Substitutions in a minibinder against a DUF1415 domain-containing protein

The target was a DUF1415 domain-containing protein from Thiofilum.

Target sequence: MSEQENEHAAVLQATRCWVEQWVVKENLCPFAGKPVRENRVLYQVSHAQRPKQLLSDLTQALEHLAHTPVQELETTLLIHPNVLQDFGVYNAFLDQVDDLLLELDLEGEIQVASFHPHYQFADTDYDDVENFTNRSPYPMLHLIREASIEQAIDYHPNIDAIPIRNIEHVRNLGIEHMRTLLAQCKRD

Starting binder sequence: MSREEIKREVRRVVFVHFFFANPEKFEEVEEAFERLAKNSDKNEKGLKRELRRIVRKILQKHR

A model of the two together, with the target as the first chain:
Amino acid sequence: MSEQENEHAAVLQATRCWVEQWVVKENLCPFAGKPVRENRVLYQVSHAQRPKQLLSDLTQALEHLAHTPVQELETTLLIHPNVLQDFGVYNAFLDQVDDLLLELDLEGEIQVASFHPHYQFADTDYDDVENFTNRSPYPMLHLIREASIEQAIDYHPNIDAIPIRNIEHVRNLGIEHMRTLLAQCKRD
Amino acid sequence: MSREEIKREVRRVVFVHFFFANPEKFEEVEEAFERLAKNSDKNEKGLKRELRRIVRKILQKHR
Repeated sequence: MSEQENEHAAVLQATRCWVEQWVVKENLCPFAGKPVRENRVLYQVSHAQRPKQLLSDLTQALEHLAHTPVQELETTLLIHPNVLQDFGVYNAFLDQVDDLLLELDLEGEIQVASFHPHYQFADTDYDDVENFTNRSPYPMLHLIREASIEQAIDYHPNIDAIPIRNIEHVRNLGIEHMRTLLAQCKRD
Repeated sequence: MSREEIKREVRRVVFVHFFFANPEKFEEVEEAFERLAKNSDKNEKGLKRELRRIVRKILQKHR
């Protein structure tokens, strides 16, 4: 296999591991299990090395999600290992993502959520364990249908408890557990 | 927008964008969005876009 094909496969495997062994297994998002079990999550690697190339890949991914029935494709993870490796730069890019959603007339139809290896919440230290709820193995953009969000909110009896539970859970697991999980996902 | 509508819209963004929310930051987002909704002539889509920007400004670390 070429070096690019090996990198592509490693990125996919690490991200699947993180979703399955962290997000789903530890119940960070209680609505993620079904689409994952039903193979309705698209894991897509962008080979973009510049932000304009990533916007082009994002445009194509957004159009694909918008035009595919939810029974076939619930959500897309667009993984971009070669661009926006700095979290501050990644965060600034999210304004361009918002602009793209308006340009494509997808505002109100799709939201784009963020995950990043260096994710950091306001008023935290970098090594605070709560930051690990959103620390993925590679930078990525999560394309989510608004209808899926509405169903999740309507279905869950106490949606406000999820972030509180997630903080308590990650604090109970501890930072060494989180570092080990991420390292294991990236080796496999 | 009623207070309950404000809270619902904030949840739609916070739930999607952040698995974690500091309660003080969450309340800060709600207050900022309520002020925007009362004082803005933006349509519903414009308000939702501004809400995402408020959420990022308040909840994420900036450099």

All structures were computer models, and all effects on binding were predicted from the modelled interfaces rather than measured.

1. The V13L+R56E+I58N+L59E variant was predicted to perform far worse against the target than the parent sequence (the best design so far), which was retained. On binder helix 3, Arg56 had formed salt bridges with target Asp95 and Asp98 and rested against Leu94. Glutamate instead put a negative charge beside Asp98, a likely source of repulsion. Binder Glu59 added contact with target Phe121, while positions 13 and 58 stayed peripheral.

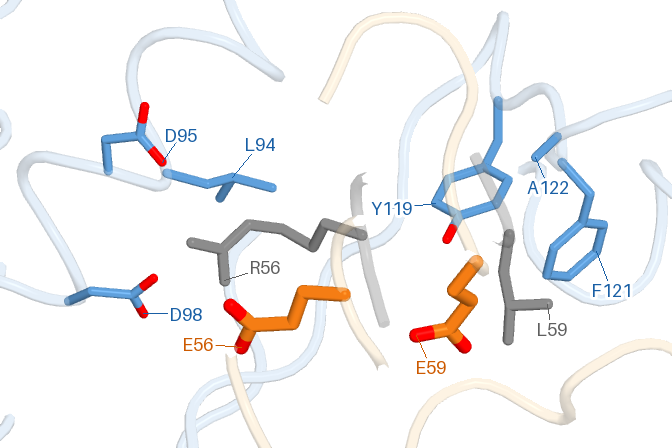
L59E and R56E near target Asp95, Asp98 and Phe121, with old side chains in gray, new ones in orange and target residues in blue. These views use one predicted model apiece and draw its polar contacts as dashes; the discussion ignores those that don't recur across predictions.

2. Computationally, the binder carrying R11M+K25F bound much less favorably than the parent sequence and was dropped. Binder Arg11 (helix 1) and Lys25 (helix 2) had paired with target Asp160 and Asp123, respectively. Met11 lay against target Ile159 and Pro163 instead, and Phe25 found no stable partner. The new nonpolar contacts apparently could not replace the lost charge pairs.

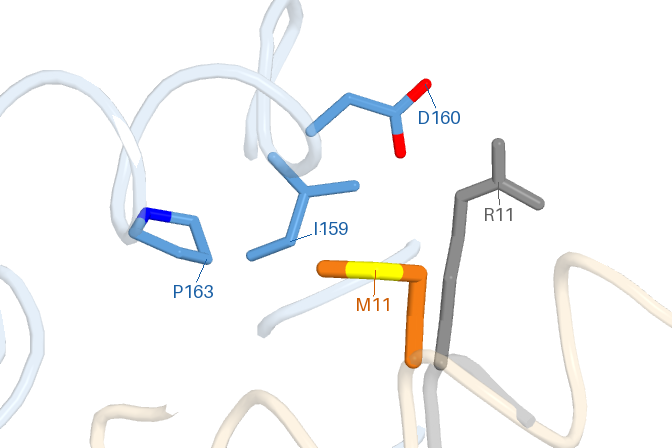
R11M beside target Ile159, Asp160 and Pro163.

3. L59E+Q60Y was expected to weaken binding and was not kept. Binder Gln60, just beyond helix 3, had hydrogen-bonded to target Asn91, Ser114 and Tyr119. Tyrosine traded these bonds for packing against Phe87 and Asn91, while binder Glu59 gained a hydrogen bond to target Tyr119. The bulky ring or a carboxylate next to target Phe121 may have fitted poorly, but their effects could not be separated.

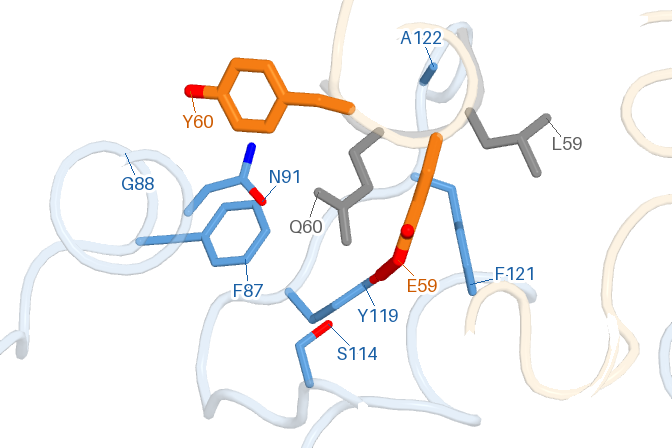
Q60Y and L59E among target Phe87, Asn91, Tyr119 and Phe121.

4. When L59H+K61R was evaluated, the result was a looser predicted binder than the parent sequence, which stayed in place. Binder positions 59 and 61 kept their main-chain hydrogen bonds to target Ala122 and Gln120, and Arg61 added a bond involving Asn91. These contacts did not explain the decline.

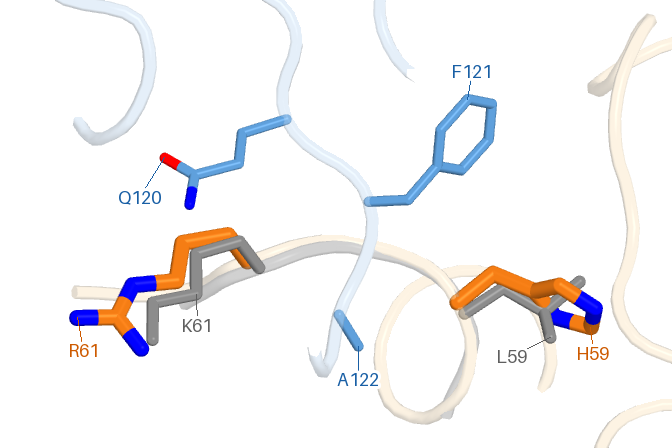
K61R and L59H alongside target Gln120, Phe121 and Ala122.

5. Adding R12Q+K25R to the binder was predicted to make binding weaker, so neither substitution was adopted. Arg12, on binder helix 1, had bridged to target Glu146 and Glu150 while lying across Ile149 and Ile153. Glutamine kept the isoleucine contacts and hydrogen-bonded to Glu146, but could form no salt bridge. Since binder Arg25 preserved the pairing with target Asp123, the lost charge at position 12 was the likelier cause.

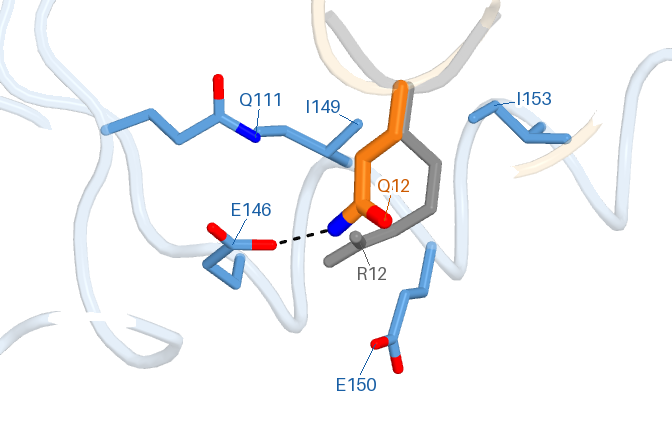
R12Q near target Glu146, Ile149, Glu150 and Ile153.

6. R8K+R11K+R12F+F15L left the modelled hold on the target looser, and the parent sequence was retained. All four substitutions lay on binder helix 1. Lys11 still paired with target Asp160, but Lys8 lost arginine's bridges to Glu150 and Asp154, and Phe12 covered Glu146 and Glu150 without balancing their charge. Binder Leu15 exchanged target Phe31 and Ile162 for Pro163. Poorer charge matching along this acidic face plausibly contributed.

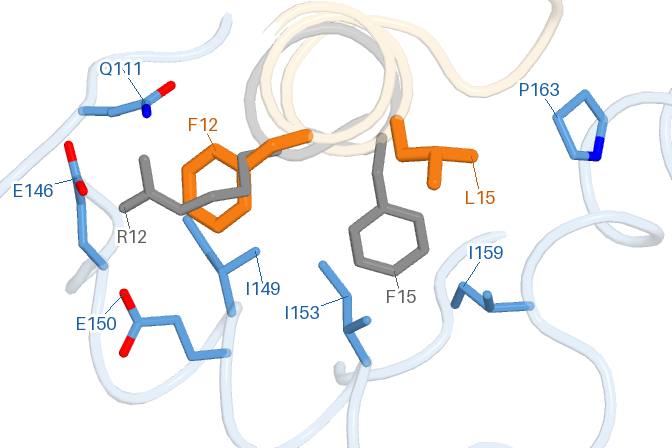
R12F and F15L facing target Glu146, Glu150, Ile153, Ile159 and Pro163.

7. The F20P+Q60V variant was predicted to perform better against the target and became the parent sequence. Pro20, in the loop after binder helix 1, touched target Phe121, Glu130 and Ile167 as phenylalanine had, but the neighboring rings rearranged. Binder Phe18 took over from Phe19 in the pocket formed by target Val23, Leu28, Cys29 and Phe115, and Phe19 moved against Phe121. Binder Val60 gave up glutamine's hydrogen bonds for contact with target Phe87. Proline's restricted backbone may have favored the new loop arrangement, although neither substitution was tested alone.

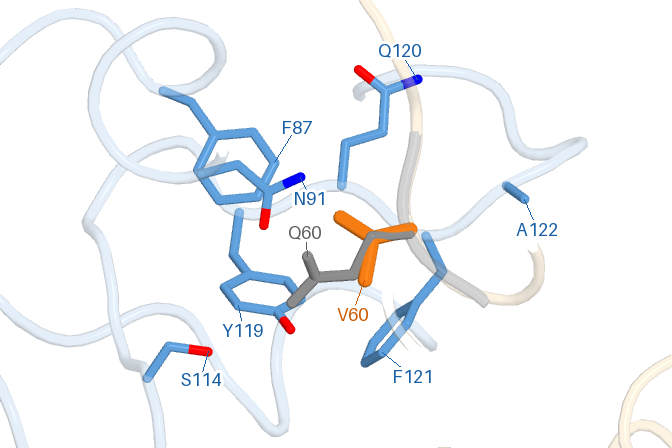
Q60V near target Phe87, Asn91, Ser114 and Tyr119.

8. The binder carrying R49K+K61Q was computed to bind comparably to the parent sequence and did not replace it. On binder helix 3, Lys49 preserved the salt bridge to target Asp99 but no longer rested on Leu102. Binder Gln61 kept the main-chain bond to target Gln120 and added a hydrogen bond to the Asp123 backbone. Both substitutions conserved the principal interaction, which may explain the tolerance.

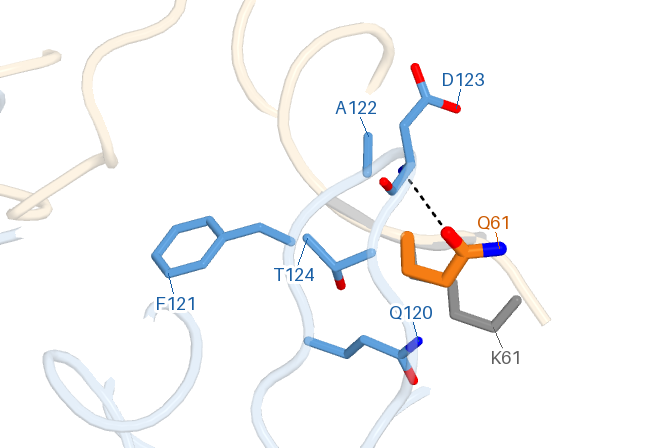
K61Q beside target Gln120, Ala122 and Asp123.

9. F19Y+R56Y was expected to weaken binding and was set aside. Binder Tyr19 lay against target Phe121 just as phenylalanine had. Binder Tyr56 maintained contact with target Leu94 but lost the salt bridges to Asp95 and Asp98. This suggested that position 56 needed a positive charge as well as a nonpolar surface.

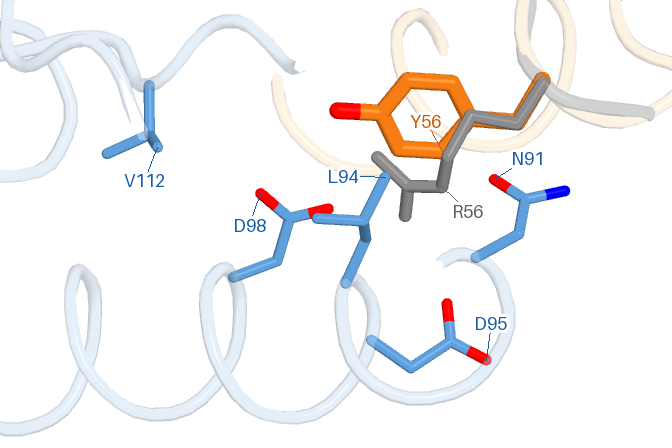
R56Y facing target Leu94, Asp95 and Asp98.

10. Evaluation of R12I+F15L+F18G+F19K gave a much looser predicted binder, leaving the parent sequence unchanged. Binder Ile12 touched only target Ile153 and lost the bridge to Glu150. In the binder loop, Gly18 emptied the hydrophobic pocket and Lys19 only grazed target Phe121. Binder Leu15 spread over more of the target, including Pro30, Phe31 and Ile162, but apparently could not offset the combined loss of charge and aromatic packing.

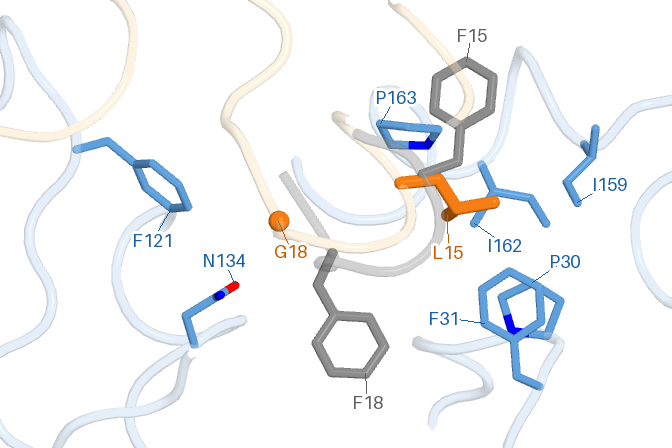
F15L and F18G near target Phe31, Phe121, Asn134 and Ile162.

11. Adding I58L+L59I was predicted to make binding weaker, and the pair was discarded. At the end of binder helix 3, position 58 remained marginal, while Ile59 kept the main-chain bond to target Ala122 and gained contact with Phe121. Elsewhere, binder Phe19 lost Phe121 and Ala21 lost target Pro163. The branched isoleucine may have disturbed the loop's packing around Phe121.

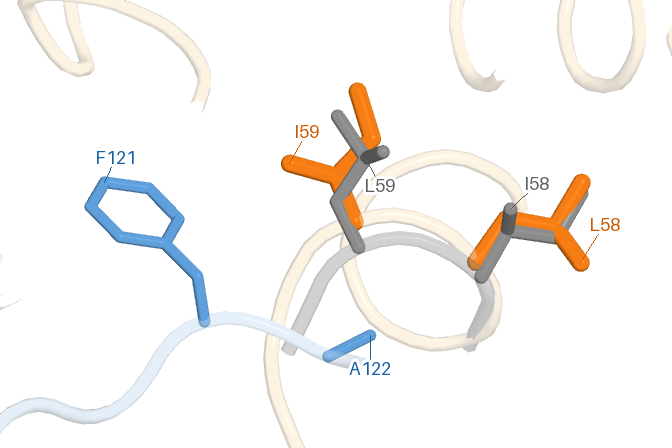
L59I and I58L beside target Phe121 and Ala122.

12. F15L+F18G+F19Y+K61Y left the predicted hold on the target about as it was, and the parent sequence was kept. Binder Leu15 contacted target Phe31 and Ile159, Tyr19 stayed on Phe121, and Tyr61 preserved the main-chain bond to Gln120. Gly18 again vacated the pocket, and the contacts did not explain why this cost so little. Unlike trial 10, this variant retained binder Arg12 and a ring at position 19, which pointed to their loss in that earlier decline.

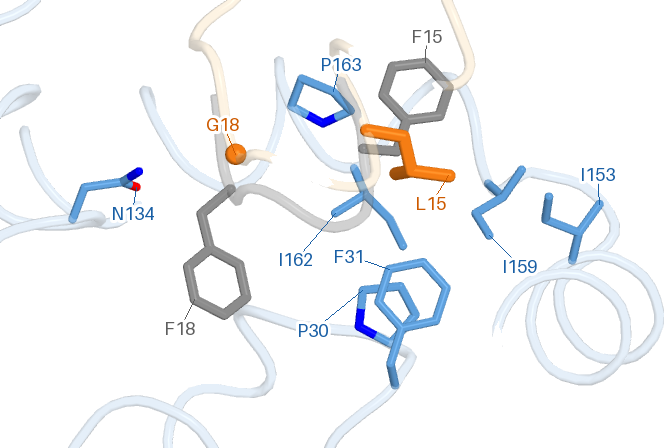
F15L and F18G near target Phe31, Asn134 and Ile159.

13. The H17N+K48L+R49S+R53K variant was predicted to outperform the parent sequence against the target and replaced it. At the end of binder helix 1, Asn17 exchanged histidine's hydrogen bond to target Gln111 for one to the Ser114 backbone, while still touching Ala113. On helix 3, Ser49 gave up the bridge to target Asp99, and Lys53 took it over, now only packing against its former partner Asp95. Binder Leu48 remained peripheral, and Arg12 regained a bridge to target Glu146. The compact amide may have suited the target strand better, but no substitution could be credited individually.

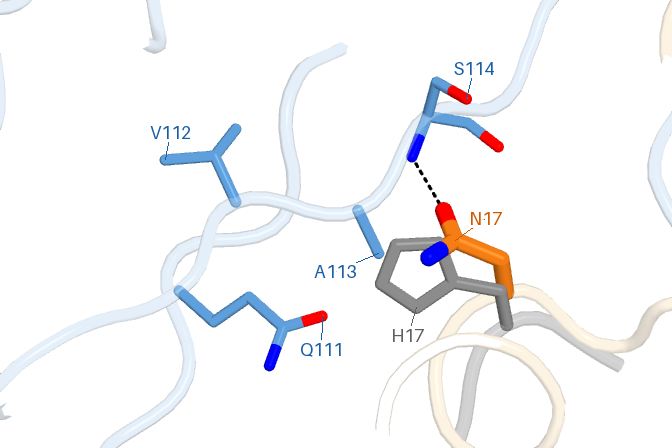
H17N against target Gln111, Ala113 and Ser114.

14. Computationally, the binder carrying R12Q+V13I+R56A+R63Y bound far less favorably than the parent sequence and was rejected. The variant could not be placed reliably on the target, so its contacts were unknown. In the parent sequence, binder Val13 and Arg63 had been marginal, whereas Arg12 had paired with target Glu146, and Arg56 with Asp95 and Asp98. Removing charged anchors from two helices at once was the most plausible explanation.

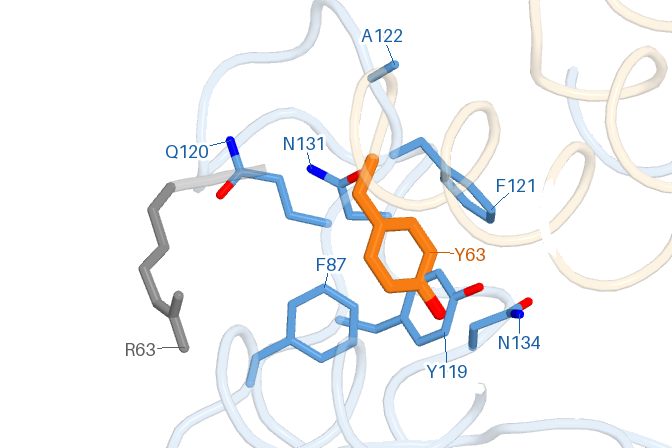
R63Y near target Phe87, Tyr119 and Phe121, with the variant laid onto the earlier design's pose.

15. R12Y+K45L+R52K+V60P was expected to weaken binding greatly and was not carried forward. Binder Tyr12 touched target Ile153 but lost the bridge to Glu146. On helix 3, Leu45 could not pair with target Asp105, and Lys52 kept Glu107 but lost Asp98. Binder Pro60 met target Phe87 and Asn91 as valine had. The scattered loss of salt bridges probably mattered, though proline could also have strained the backbone.

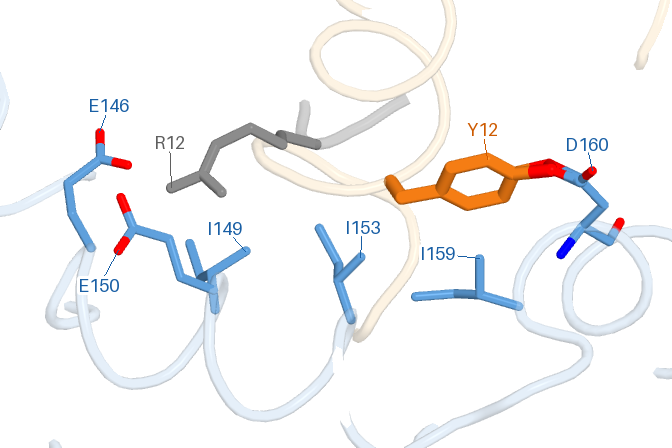
R12Y near target Glu146, Ile149, Glu150 and Ile153.

16. When G46E+K57R was evaluated, the variant was predicted to bind about as tightly as the parent sequence, which was retained. On binder helix 3, position 46 only brushed target Leu102 before and after substitution, and position 57 had no consistent partner. Charge placed outside the main interface appeared to matter little.

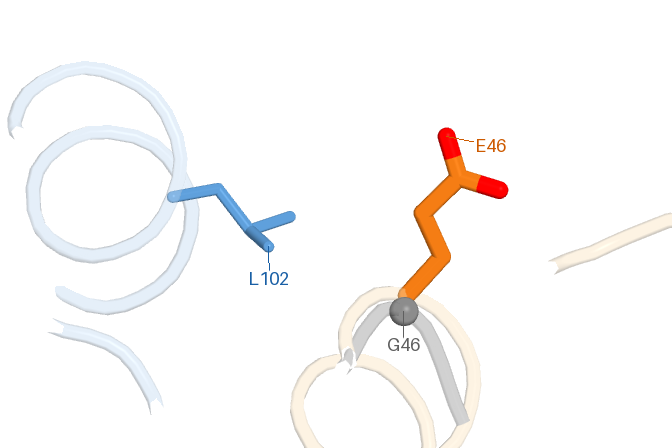
G46E beside target Leu102.

The best design overall came from trial 13 and carried H17N+F20P+K48L+R49S+R53K+Q60V. It was predicted to bind far better than the starting design, with a confidently modelled interface.

Final binder sequence: MSREEIKREVRRVVFVNFFPANPEKFEEVEEAFERLAKNSDKNEKGLLSELRKIVRKILVKHR

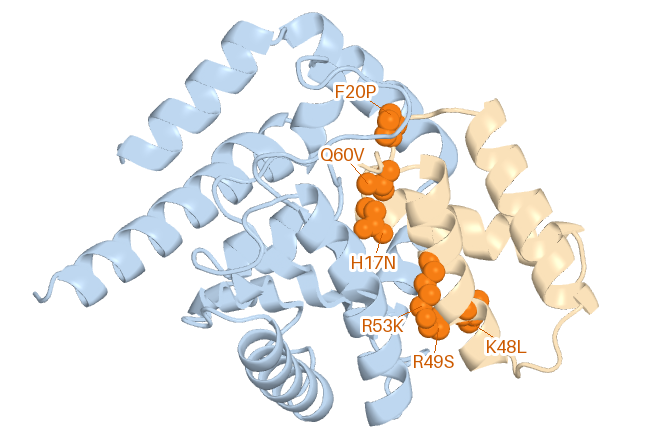
The whole final complex, with the target in pale blue, the binder in pale orange and side chains that differ from the start as orange spheres.

Because substitutions were always tested in groups, preferences at single positions remained inferences. Most consistently, the predictions favored positive binder side chains facing the target's acidic patches: Arg12 at Glu146, and Arg56 at Asp95 and Asp98. Every variant that replaced either arginine fared worse. Supporting pairs joined binder Arg11 to target Asp160, Lys25 to Asp123, Lys45 to Asp105, Arg52 to Asp98 and Glu107, and Lys53 to Asp99.

Between these patches, the predictions favored nonpolar binder residues: Phe15 and Val16 against target Phe31, Ile144 and Ile149, and an aromatic residue at position 19 against Phe121. Binder Phe18 filled the target pocket around Leu28 and Phe115, although one combination tolerated its loss. Binder Asn17 at the target's Ser114 backbone, Pro20 in the loop and Val60 against target Phe87 each arrived in an improved variant. Binder positions 59 and 61 bonded through their main chains; position 61 accepted glutamine or tyrosine, whereas every variant replacing Leu59 was predicted to bind less well. The predictions therefore argued against replacing Leu59, placing an acidic residue near target Asp98, or trading the anchoring salt bridges for neutral or hydrophobic contact.